# Substitutions in a minibinder against a Pseudomonas DUF6957 protein

The target was a DUF6957 family protein from Pseudomonas.

Target sequence: MGKLRRLVIEAAIIVRGWLWIDLDVTEAQRVELEKTRRQPAIIYAHTVIYDSARRWDVGDFVRTSPLYRFDEGFLFKTLNSIYVLLGDGVRKRAALETVGRIF

Starting minibinder: PRESYESEEEKRERLSEGLQELRELLRGSPRKRAAFQAFAEEFAKDAGEYGGLAELADIDNMSDEEFARVIEKLVRQIARRRAQ

Modelled complex:
Amino acid sequence: MGKLRRLVIEAAIIVRGWLWIDLDVTEAQRVELEKTRRQPAIIYAHTVIYDSARRWDVGDFVRTSPLYRFDEGFLFKTLNSIYVLLGDGVRKRAALETVGRIF
Amino acid sequence: PRESYESEEEKRERLSEGLQELRELLRGSPRKRAAFQAFAEEFAKDAGEYGGLAELADIDNMSDEEFARVIEKLVRQIARRRAQ
Repeated sequence: MGKLRRLVIEAAIIVRGWLWIDLDVTEAQRVELEKTRRQPAIIYAHTVIYDSARRWDVGDFVRTSPLYRFDEGFLFKTLNSIYVLLGDGVRKRAALETVGRIF
Repeated sequence: PRESYESEEEKRERLSEGLQELRELLRGSPRKRAAFQAFAEEFAKDAGEYGGLAELADIDNMSDEEFARVIEKLVRQIARRRAQ
């Protein structure tokens, strides 16, 4: 049973030009994600508007870790970061080998 | 990080356009505005530096500059736990 207070958020990133990818994962991968209450989805975003941790320059590409919680249609939360999704995005499904390794 | 050859002016313009897009998103949906603000409040309370977050309640009356400052403050509050 995960609580919001158990998350240690290290960064808040505002992005546009994002692609939501639902991942085709193996049963073993699904089990590992479930241990941390994560779901097999990630975001690729081509444009970083703002990064509170200043790890990324404006305009940098970002690829997220797997989804922990998605709120109100625009707040994509991972275990350690939150991505504010601006504008319309694209959603598709892809295999892990297509998008690179997540684990 | 990825290399970028944007000028500083181009970066500033993209930031301004992105913030305006965020403002329109939050202005168009009180539920999203409330969720964004409540999210920032939750992390501010954990850091022990809670201030009222009613700042977004007046979003319709803010200048673009005021909105940018409010967003920067809220985003920095979210990330404060990383700073040493």

All structures and binding changes described here were computed, not measured in a laboratory.

## Trial 1

The first variant carried p.Arg2Trp, p.Arg14Trp and p.Leu22Met. It ranked worse than the starting design, which remained the incumbent, the best design so far.

In the binder's first helix, Arg14 had lain against target Thr47, Ile49 and Val58 and hydrogen-bonded to the Val58 backbone, while binder Leu22 had met target Leu86. Binder Arg2 had only grazed target His46. The variant could not be placed reliably, so its contacts were unknown, but a rigid tryptophan may have been a poor stand-in for arginine's flexible stem and polar tip.

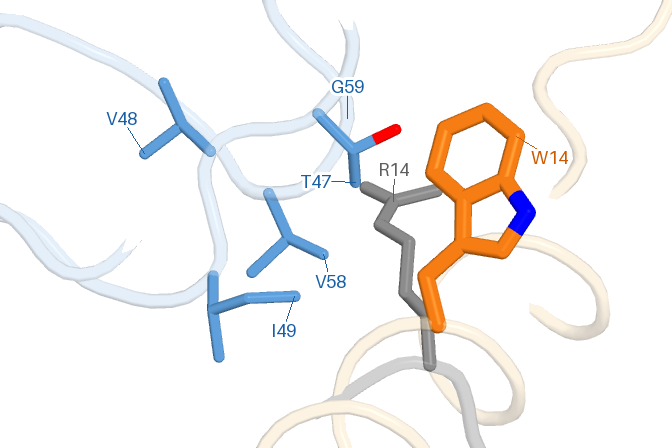
The p.Arg14Trp site, with the old side chain in gray, the new one in orange and target residues including Thr47, Ile49 and Val58 in blue. These views use one predicted model apiece and draw its polar contacts as dashes; a bond that most other predictions lack is treated as absent in the text.

## Trial 2

Together, p.Arg2Ala, p.Glu42Val and p.Glu72Tyr scored below the incumbent and were dropped.

Binder Arg2, Glu42 and Glu72 had merely brushed target His46, Arg5 and Tyr50, respectively. Replacing these charged residues nevertheless left no dependable model of the complex. Such faint contacts did not explain the result.

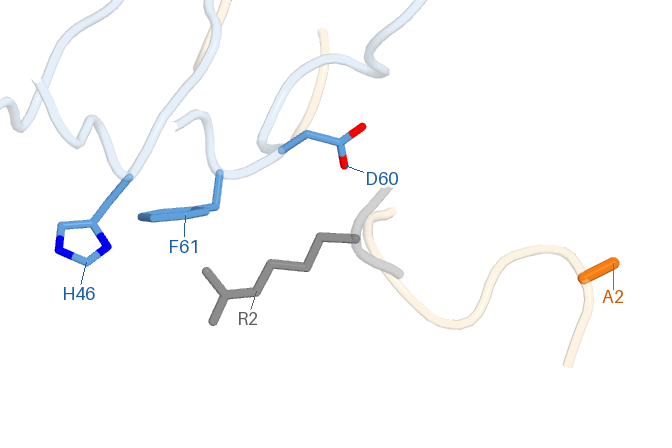
The p.Arg2Ala site, overlaid on the earlier pose, with target His46, Asp60 and Phe61.

## Trial 3

For p.Lys32Tyr, p.Phe39Asn and p.Glu72Arg, the predicted effect was negative.

In the binder's second helix, Lys32 had rested on target Glu72 and Phe74, and Phe39 on target Lys77 and Ile82. The binder's own Glu72 had sat at the fringe, near target Tyr50. No clear binding mode emerged for the variant. Small, polar asparagine would be unlikely to cover isoleucine and the hydrocarbon stem of lysine as a phenyl ring had.

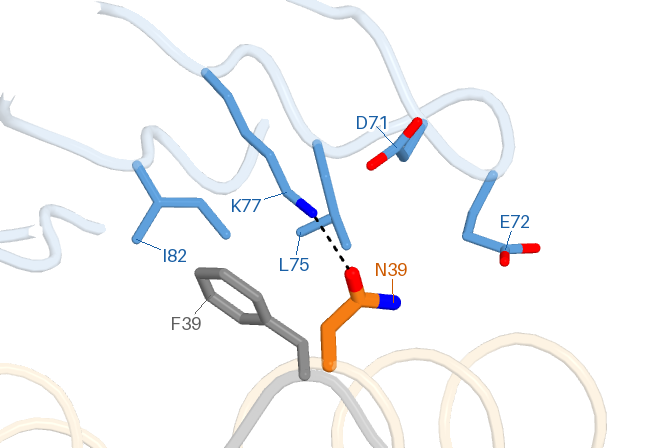
Binder p.Phe39Asn beside target Leu75, Lys77 and Ile82.

## Trial 4

A design with p.Glu21Arg, p.Glu72Arg and p.Ala79Leu was expected to be a weaker binder than the incumbent.

Binder Glu21 had formed a salt bridge with target Arg16, touched target Leu86 and hydrogen-bonded to the backbone of target Gly87. Reversing its charge probably set two arginines against each other. Leucine may also have crowded the spot where binder Ala79 had met target Ser52, although the variant's placement was too uncertain to tell.

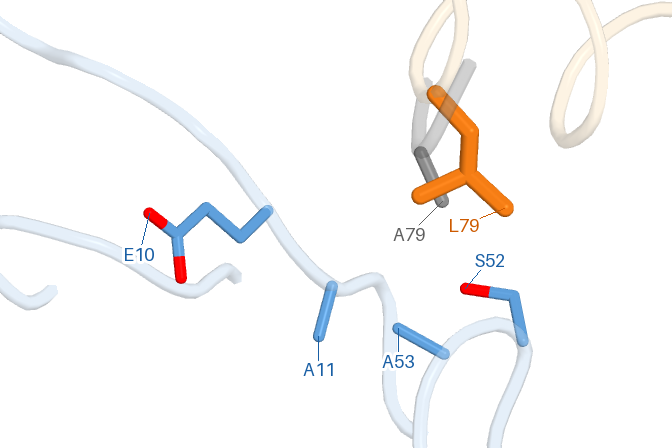
Binder p.Ala79Leu with target Glu10, Ala11, Ser52 and Ala53.

## Trial 5

The substitutions p.Leu15Met, p.Lys32Thr and p.Ala35Asp ranked worse as a set.

Binder Leu15 had made a nonpolar contact with target Ile49. Binder Lys32 and Ala35 had both touched target Glu72, with the lysine also reaching target Phe74. The new contacts could not be established, but removing a positive charge and adding a negative one beside that glutamate plausibly created repulsion.

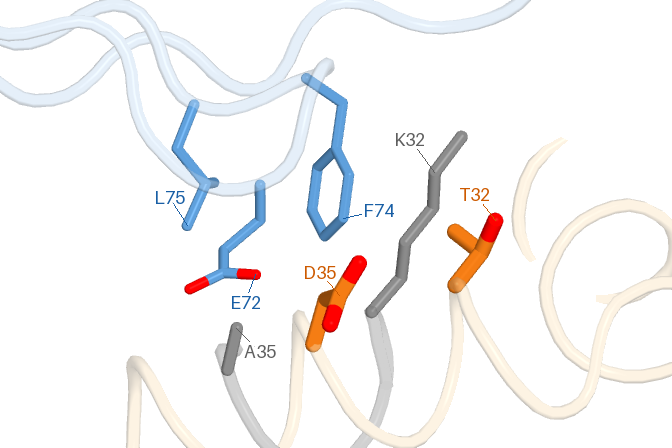
Binder p.Lys32Thr and p.Ala35Asp near target Glu72, Phe74 and Leu75.

## Trial 6

With p.Lys32Val, p.Glu42Asn and p.Phe43Asp, the binder scored below the incumbent.

All three lay in the second helix, and the variant found no convincing position on the target. Valine may have been too short to span target Glu72 and Phe74 as the lysine had. Binder Phe43 had leaned on target Ile9, a hydrophobic neighbor offering little to a charged aspartate. Binder Glu42 had made hardly any contact.

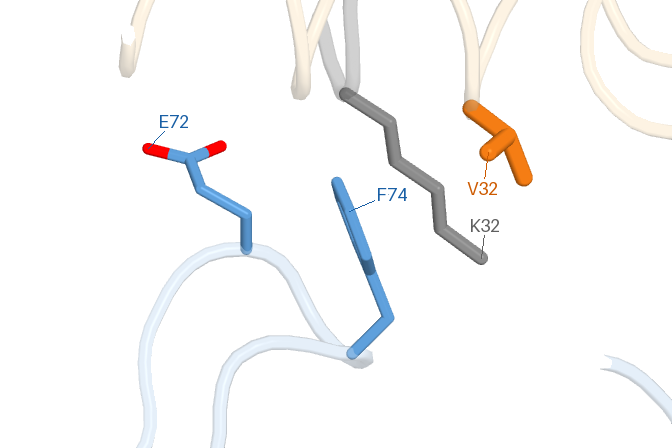
The p.Lys32Val site with target Glu72 and Phe74.

## Trial 7

This trial combined p.Glu6Phe, p.Glu21Asn and p.Arg82Ile, and the predicted effect was negative.

Binder Glu6 had skimmed target Val58 and Gly59, and binder Arg82 had just reached target Glu10. The most substantial interaction at stake was the salt bridge from binder Glu21 to target Arg16, which neutral asparagine could not form. Its loss was a reasonable suspect, though no trustworthy complex was obtained.

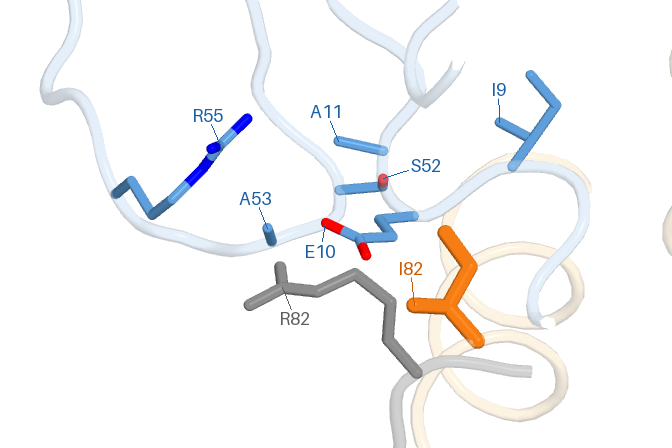
Binder p.Arg82Ile with target residues including Glu10, Ala53 and Arg55.

## Trial 8

Introducing p.Glu21Arg, p.Phe43Asp and p.Ala57Pro gave a design that ranked worse.

Its position on the target was unresolved. Judging from the old contacts, it would have presented a positive charge to target Arg16 and a carboxylate to nonpolar target Ile9. Binder Ala57 had no consistent partner, but proline lacks a backbone amide hydrogen and may have disrupted the third helix.

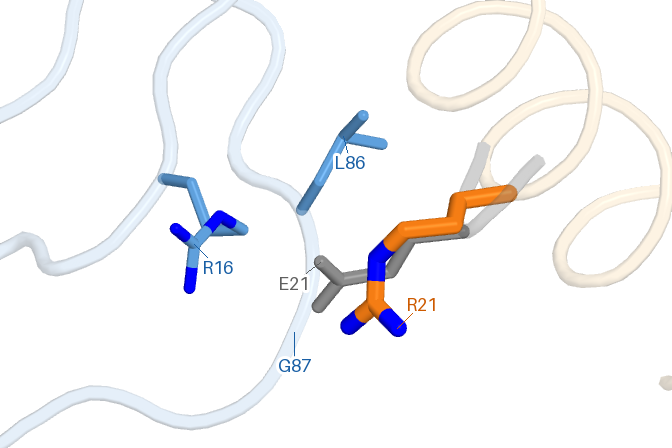
Binder p.Glu21Arg beside target Arg16, Leu86 and Gly87.

## Trial 9

The variant bearing p.Arg31Leu, p.Ala35Pro and p.Arg82Gln was expected to be a weaker binder.

Target Glu72 had been salt-bridged to binder Arg31 and in contact with binder Ala35. Leucine could not supply that charge, and proline risked bending the second helix at the same patch. Glutamine removed another positive charge near target Glu10. Without a reliable bound structure, these explanations remained inferences.

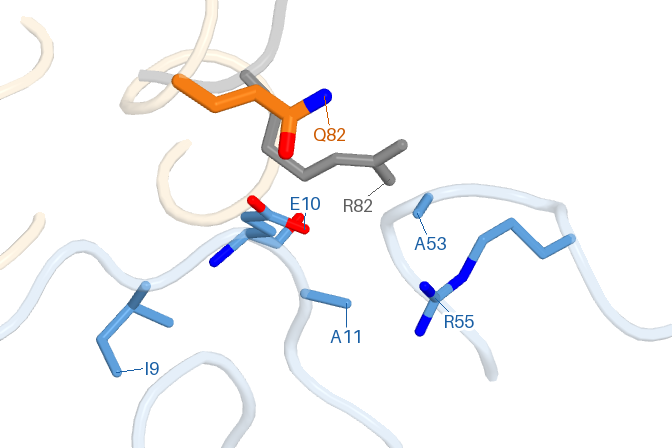
The p.Arg82Gln site, overlaid on the earlier pose, with target Ile9, Glu10 and Ala53.

## Trial 10

Next came p.Ser4Ala, p.Ala35Arg and p.Phe36Tyr, which jointly scored below the incumbent.

Binder Phe36 had nestled against target Phe74 and Val84, a nonpolar setting where tyrosine's hydroxyl might have lacked a partner. Arginine in place of binder Ala35 offered a complementary charge to target Glu72, but also far more bulk. Binder Ser4 had made no lasting contact, and the variant's own interface was undetermined.

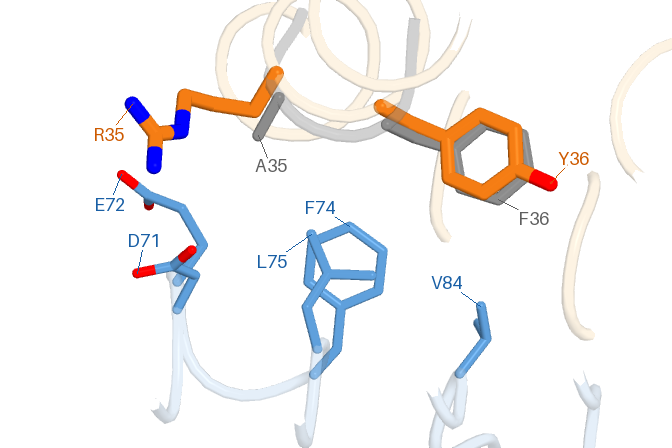
Binder p.Phe36Tyr and p.Ala35Arg with target Glu72, Phe74 and Val84.

## Trial 11

The predicted effect of p.Lys11Arg, p.Leu25Tyr and p.Phe39Trp was negative.

Binder Lys11 had paired with target Asp57 and touched target Val58, and arginine preserved its charge. The other substitutions enlarged binder Leu25, against target Phe74, and binder Phe39, against target Lys77 and Ile82. The bulky rings may not have fitted, although the modelled complex was too doubtful to show a clash.

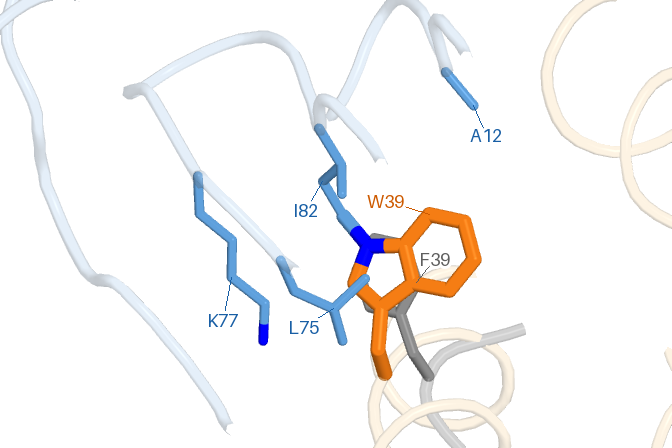
Binder p.Phe39Trp among target Ala12, Leu75, Lys77 and Ile82.

## Trial 12

Combining p.Leu22Phe, p.Phe36Leu and p.Val75Thr produced a variant that ranked worse than the incumbent, still the starting design.

Each altered a hydrophobic residue at the interface. Binder Leu22 had faced target Leu86, binder Phe36 had faced target Phe74 and Val84, and binder Val75 had faced target Ala12, Tyr50 and Ser52. No credible pose resulted. Reshaping two side chains and making the third more polar may have spoiled the fit.

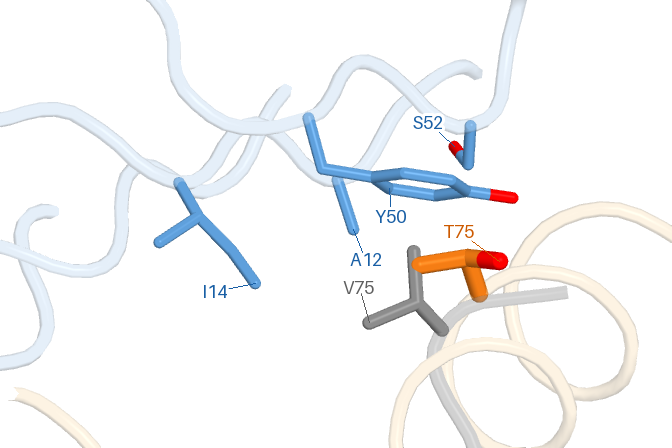
The p.Val75Thr site, overlaid on the earlier pose, with target Ala12, Ile14, Tyr50 and Ser52.

## Trial 13

Together, p.Arg2Pro, p.Glu72Val and p.Val75Phe scored above the incumbent, and all three were carried forward.

In the binder's fourth helix, Phe75 kept valine's contacts with target Ala12, Tyr50 and Ser52 and extended to target Ile14. Binder Val72 settled against target Tyr50, which the glutamate had only grazed. Binder Pro2 had no steady partner. Elsewhere, binder Lys32 gained a hydrogen bond to the backbone of target Glu72, and binder Ile78 traded target Ala12 for Ile9.

Fuller nonpolar coverage of the target's strands was a plausible explanation, but no substitution was tested alone, so none could take the credit.

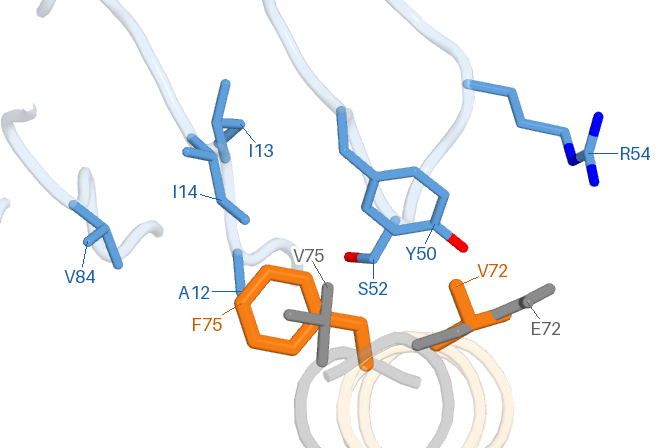
Binder p.Val75Phe and p.Glu72Val with target Ala12, Ile14, Tyr50 and Ser52.

## Trial 14

The single substitution p.Phe36Asn ranked far worse than the new incumbent and was discarded.

Binder Phe36 had rested against target Phe74, whereas the asparagine variant had no well-defined binding mode. Here the effect belonged to one position. The phenyl ring probably supported the hydrophobic interface, the binder's own fold or both. The earlier tyrosine and leucine variants were consistent with a need for both its shape and its nonpolar character.

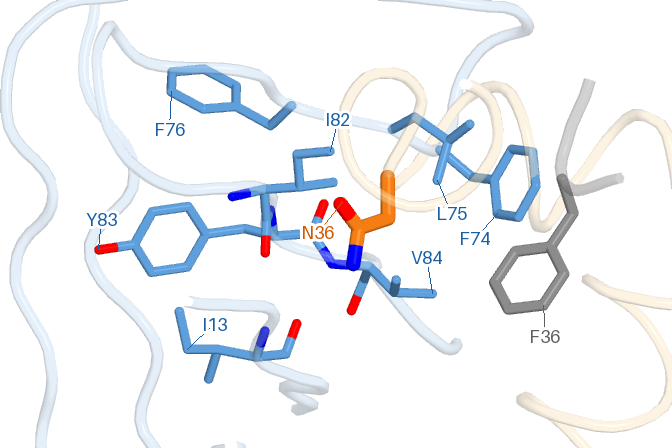
The p.Phe36Asn site, overlaid on the earlier pose, with target Phe74, Leu75 and Val84.

## Trial 15

A design with p.Pro1Asn, p.Leu25Met and p.Arg76Asp was expected to be a stronger binder and became the incumbent.

Binder Met25 retained leucine's contact with target Phe74 and also reached target Leu86. Its slender, flexible chain may have suited this patch better than the tyrosine tried earlier. Binder Asp76 formed a hydrogen bond with target Tyr50, which arginine had scarcely touched; a carboxylate is a good acceptor for a tyrosine hydroxyl. Binder residue 1 made no regular contact before or after. Either new interaction, or both, could have contributed.

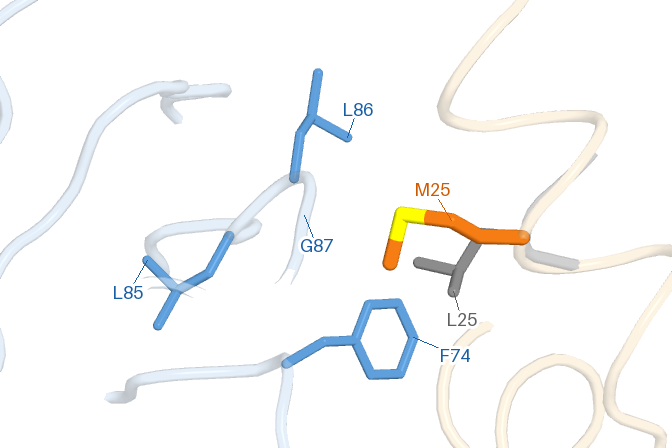
Binder p.Leu25Met beside target Phe74 and Leu86.

## Trial 16

Adding p.Gly18Tyr, p.Ile78Tyr and p.Ala79Asn had a negative predicted effect, so the incumbent stayed.

Binder Tyr18 lay against target Arg16 and Val48, where glycine had offered almost nothing. Binder Tyr78 kept isoleucine's contacts with target Ile9 and Ala11, lost target Glu10 and hydrogen-bonded to the Ile9 backbone. Binder Asn79 exchanged alanine's contact with target Ser52 for a hydrogen bond to the backbone of target Ala12.

The whole pose also shifted. Binder Phe36, Phe39 and Phe75 gained target Val84, Ala12 and Ile13, respectively, while binder Arg14, Met25 and Phe75 lost target Ile49, Leu86 and Tyr50. The larger side chains may have made their new interactions at the expense of a better overall fit.

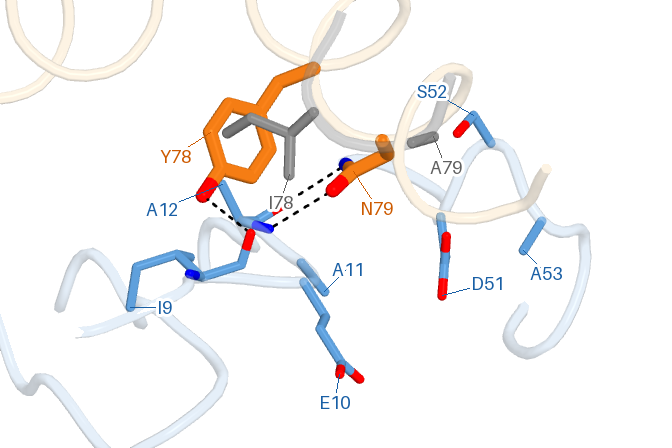
Binder p.Ile78Tyr and p.Ala79Asn with target Ile9, Glu10, Ala11, Ala12 and Ser52.

## Trial 17

With p.Arg14Phe, p.Leu22Phe and p.Leu26Glu, the design scored far below the incumbent and was set aside.

Along the first helix, binder Arg14, Leu22 and Leu26 had covered target Ile49, Leu86 and Phe74, respectively. The variant could not be positioned with any certainty. Burying glutamate against an aromatic ring would likely be costly, and the two rigid phenylalanines may have compounded the mismatch.

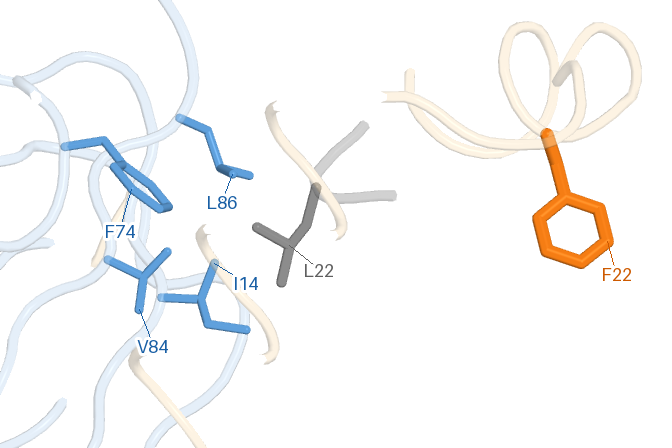
The p.Leu22Phe site, overlaid on the earlier pose, with target Ile14, Phe74, Val84 and Leu86.

## Trial 18

The single substitution p.Gly52Leu ranked better and was retained in the new incumbent.

Neither glycine nor leucine at this position in the binder's third helix made sustained contact with the target. In the second helix, however, binder Phe39 gained a contact with target Ile9, and binder Asp46 with target Arg6. The benefit was therefore probably indirect. Leucine favors helices more than glycine does and might have steadied the fold, although the contacts did not establish a mechanism.

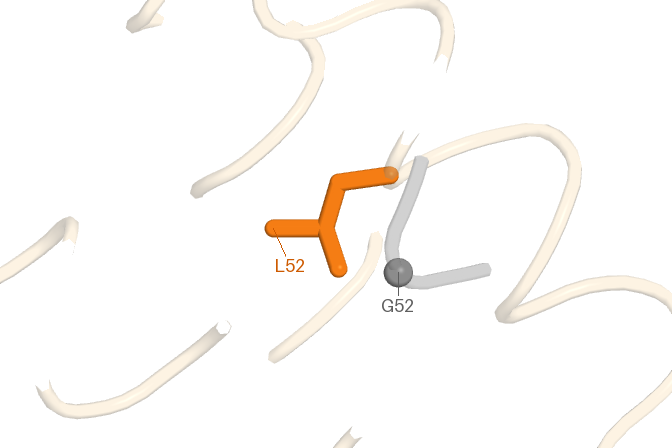
The p.Gly52Leu site, with the old binder overlaid on the new pose and no target residue near enough to draw.

## Trial 19

The variant carrying p.Glu21Asp, p.Phe36Leu and p.Val72Asn was expected to be a weaker binder and was not kept.

Binder Asp21 preserved the salt bridge to target Arg16 but, being one carbon shorter, no longer met target Leu86. Binder Phe36 by now only brushed target Phe74, Leu75 and Val84, and leucine fell short of Val84. Binder Asn72 lost valine's light touch on target Tyr50.

Binder Lys32 gained a hydrogen bond to the backbone of target Glu72, and binder Arg82 a contact with target Ala53. Several small losses of nonpolar contact may have outweighed these additions.

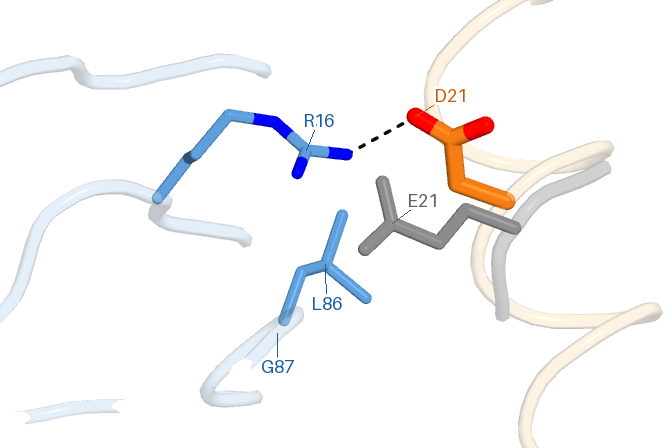
Binder p.Glu21Asp with target Arg16, Leu86 and Gly87.

## The final design and what the predictions favored

The overall best design came from trial 18 and ranked far better than the start, with a confidently predicted interface. It carried p.Pro1Asn, p.Arg2Pro, p.Leu25Met, p.Gly52Leu, p.Glu72Val, p.Val75Phe and p.Arg76Asp.

Final sequence: NPESYESEEEKRERLSEGLQELREMLRGSPRKRAAFQAFAEEFAKDAGEYGLLAELADIDNMSDEEFARVIVKLFDQIARRRAQ

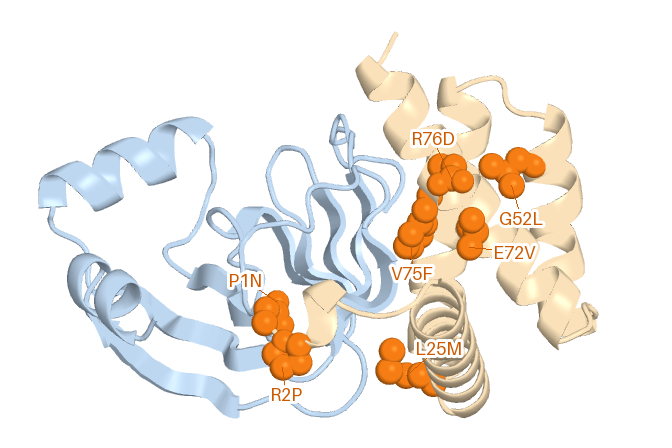
The whole final complex, with the target in pale blue, the binder in pale orange and side chains that differ from the start as orange spheres.

The predictions favored a binder that covered the target's hydrophobic surface with well-fitted nonpolar side chains. Binder Leu22, Met25 and Leu26 covered the patch formed by target Phe74 and Leu86, while binder Phe39 met target Ile9 and Ile82. In the fourth helix, binder Phe75 spanned target Ala12, Ile14 and Tyr50, binder Ile78 lay along target Ile9 to Ala11, and the binder's small Ala79 sat against target Ser52. Only two preferences were isolated by single substitutions: phenylalanine over asparagine at binder position 36, and leucine over glycine at position 52, away from the interface.

Around this core, the favored design supplied matching polar partners. Binder Glu21 and Asp46 formed salt bridges with target Arg16 and Arg6, binder Asp76 hydrogen-bonded to target Tyr50, and binder Arg14 to the backbone of target Val48. The binder's basic Arg31 and Lys32, with its small Ala35, lay by target Glu72 and Phe74.

The things to avoid were inferred mostly from grouped substitutions. The predictions disfavored designs that put polar residues at binder positions 26, 36, 39, 43 or 75, that shortened, neutralized or reversed the charge of binder Glu21, or that placed proline in the second or third helix. They also disfavored added bulk that displaced existing contacts, even when it brought new hydrogen bonds.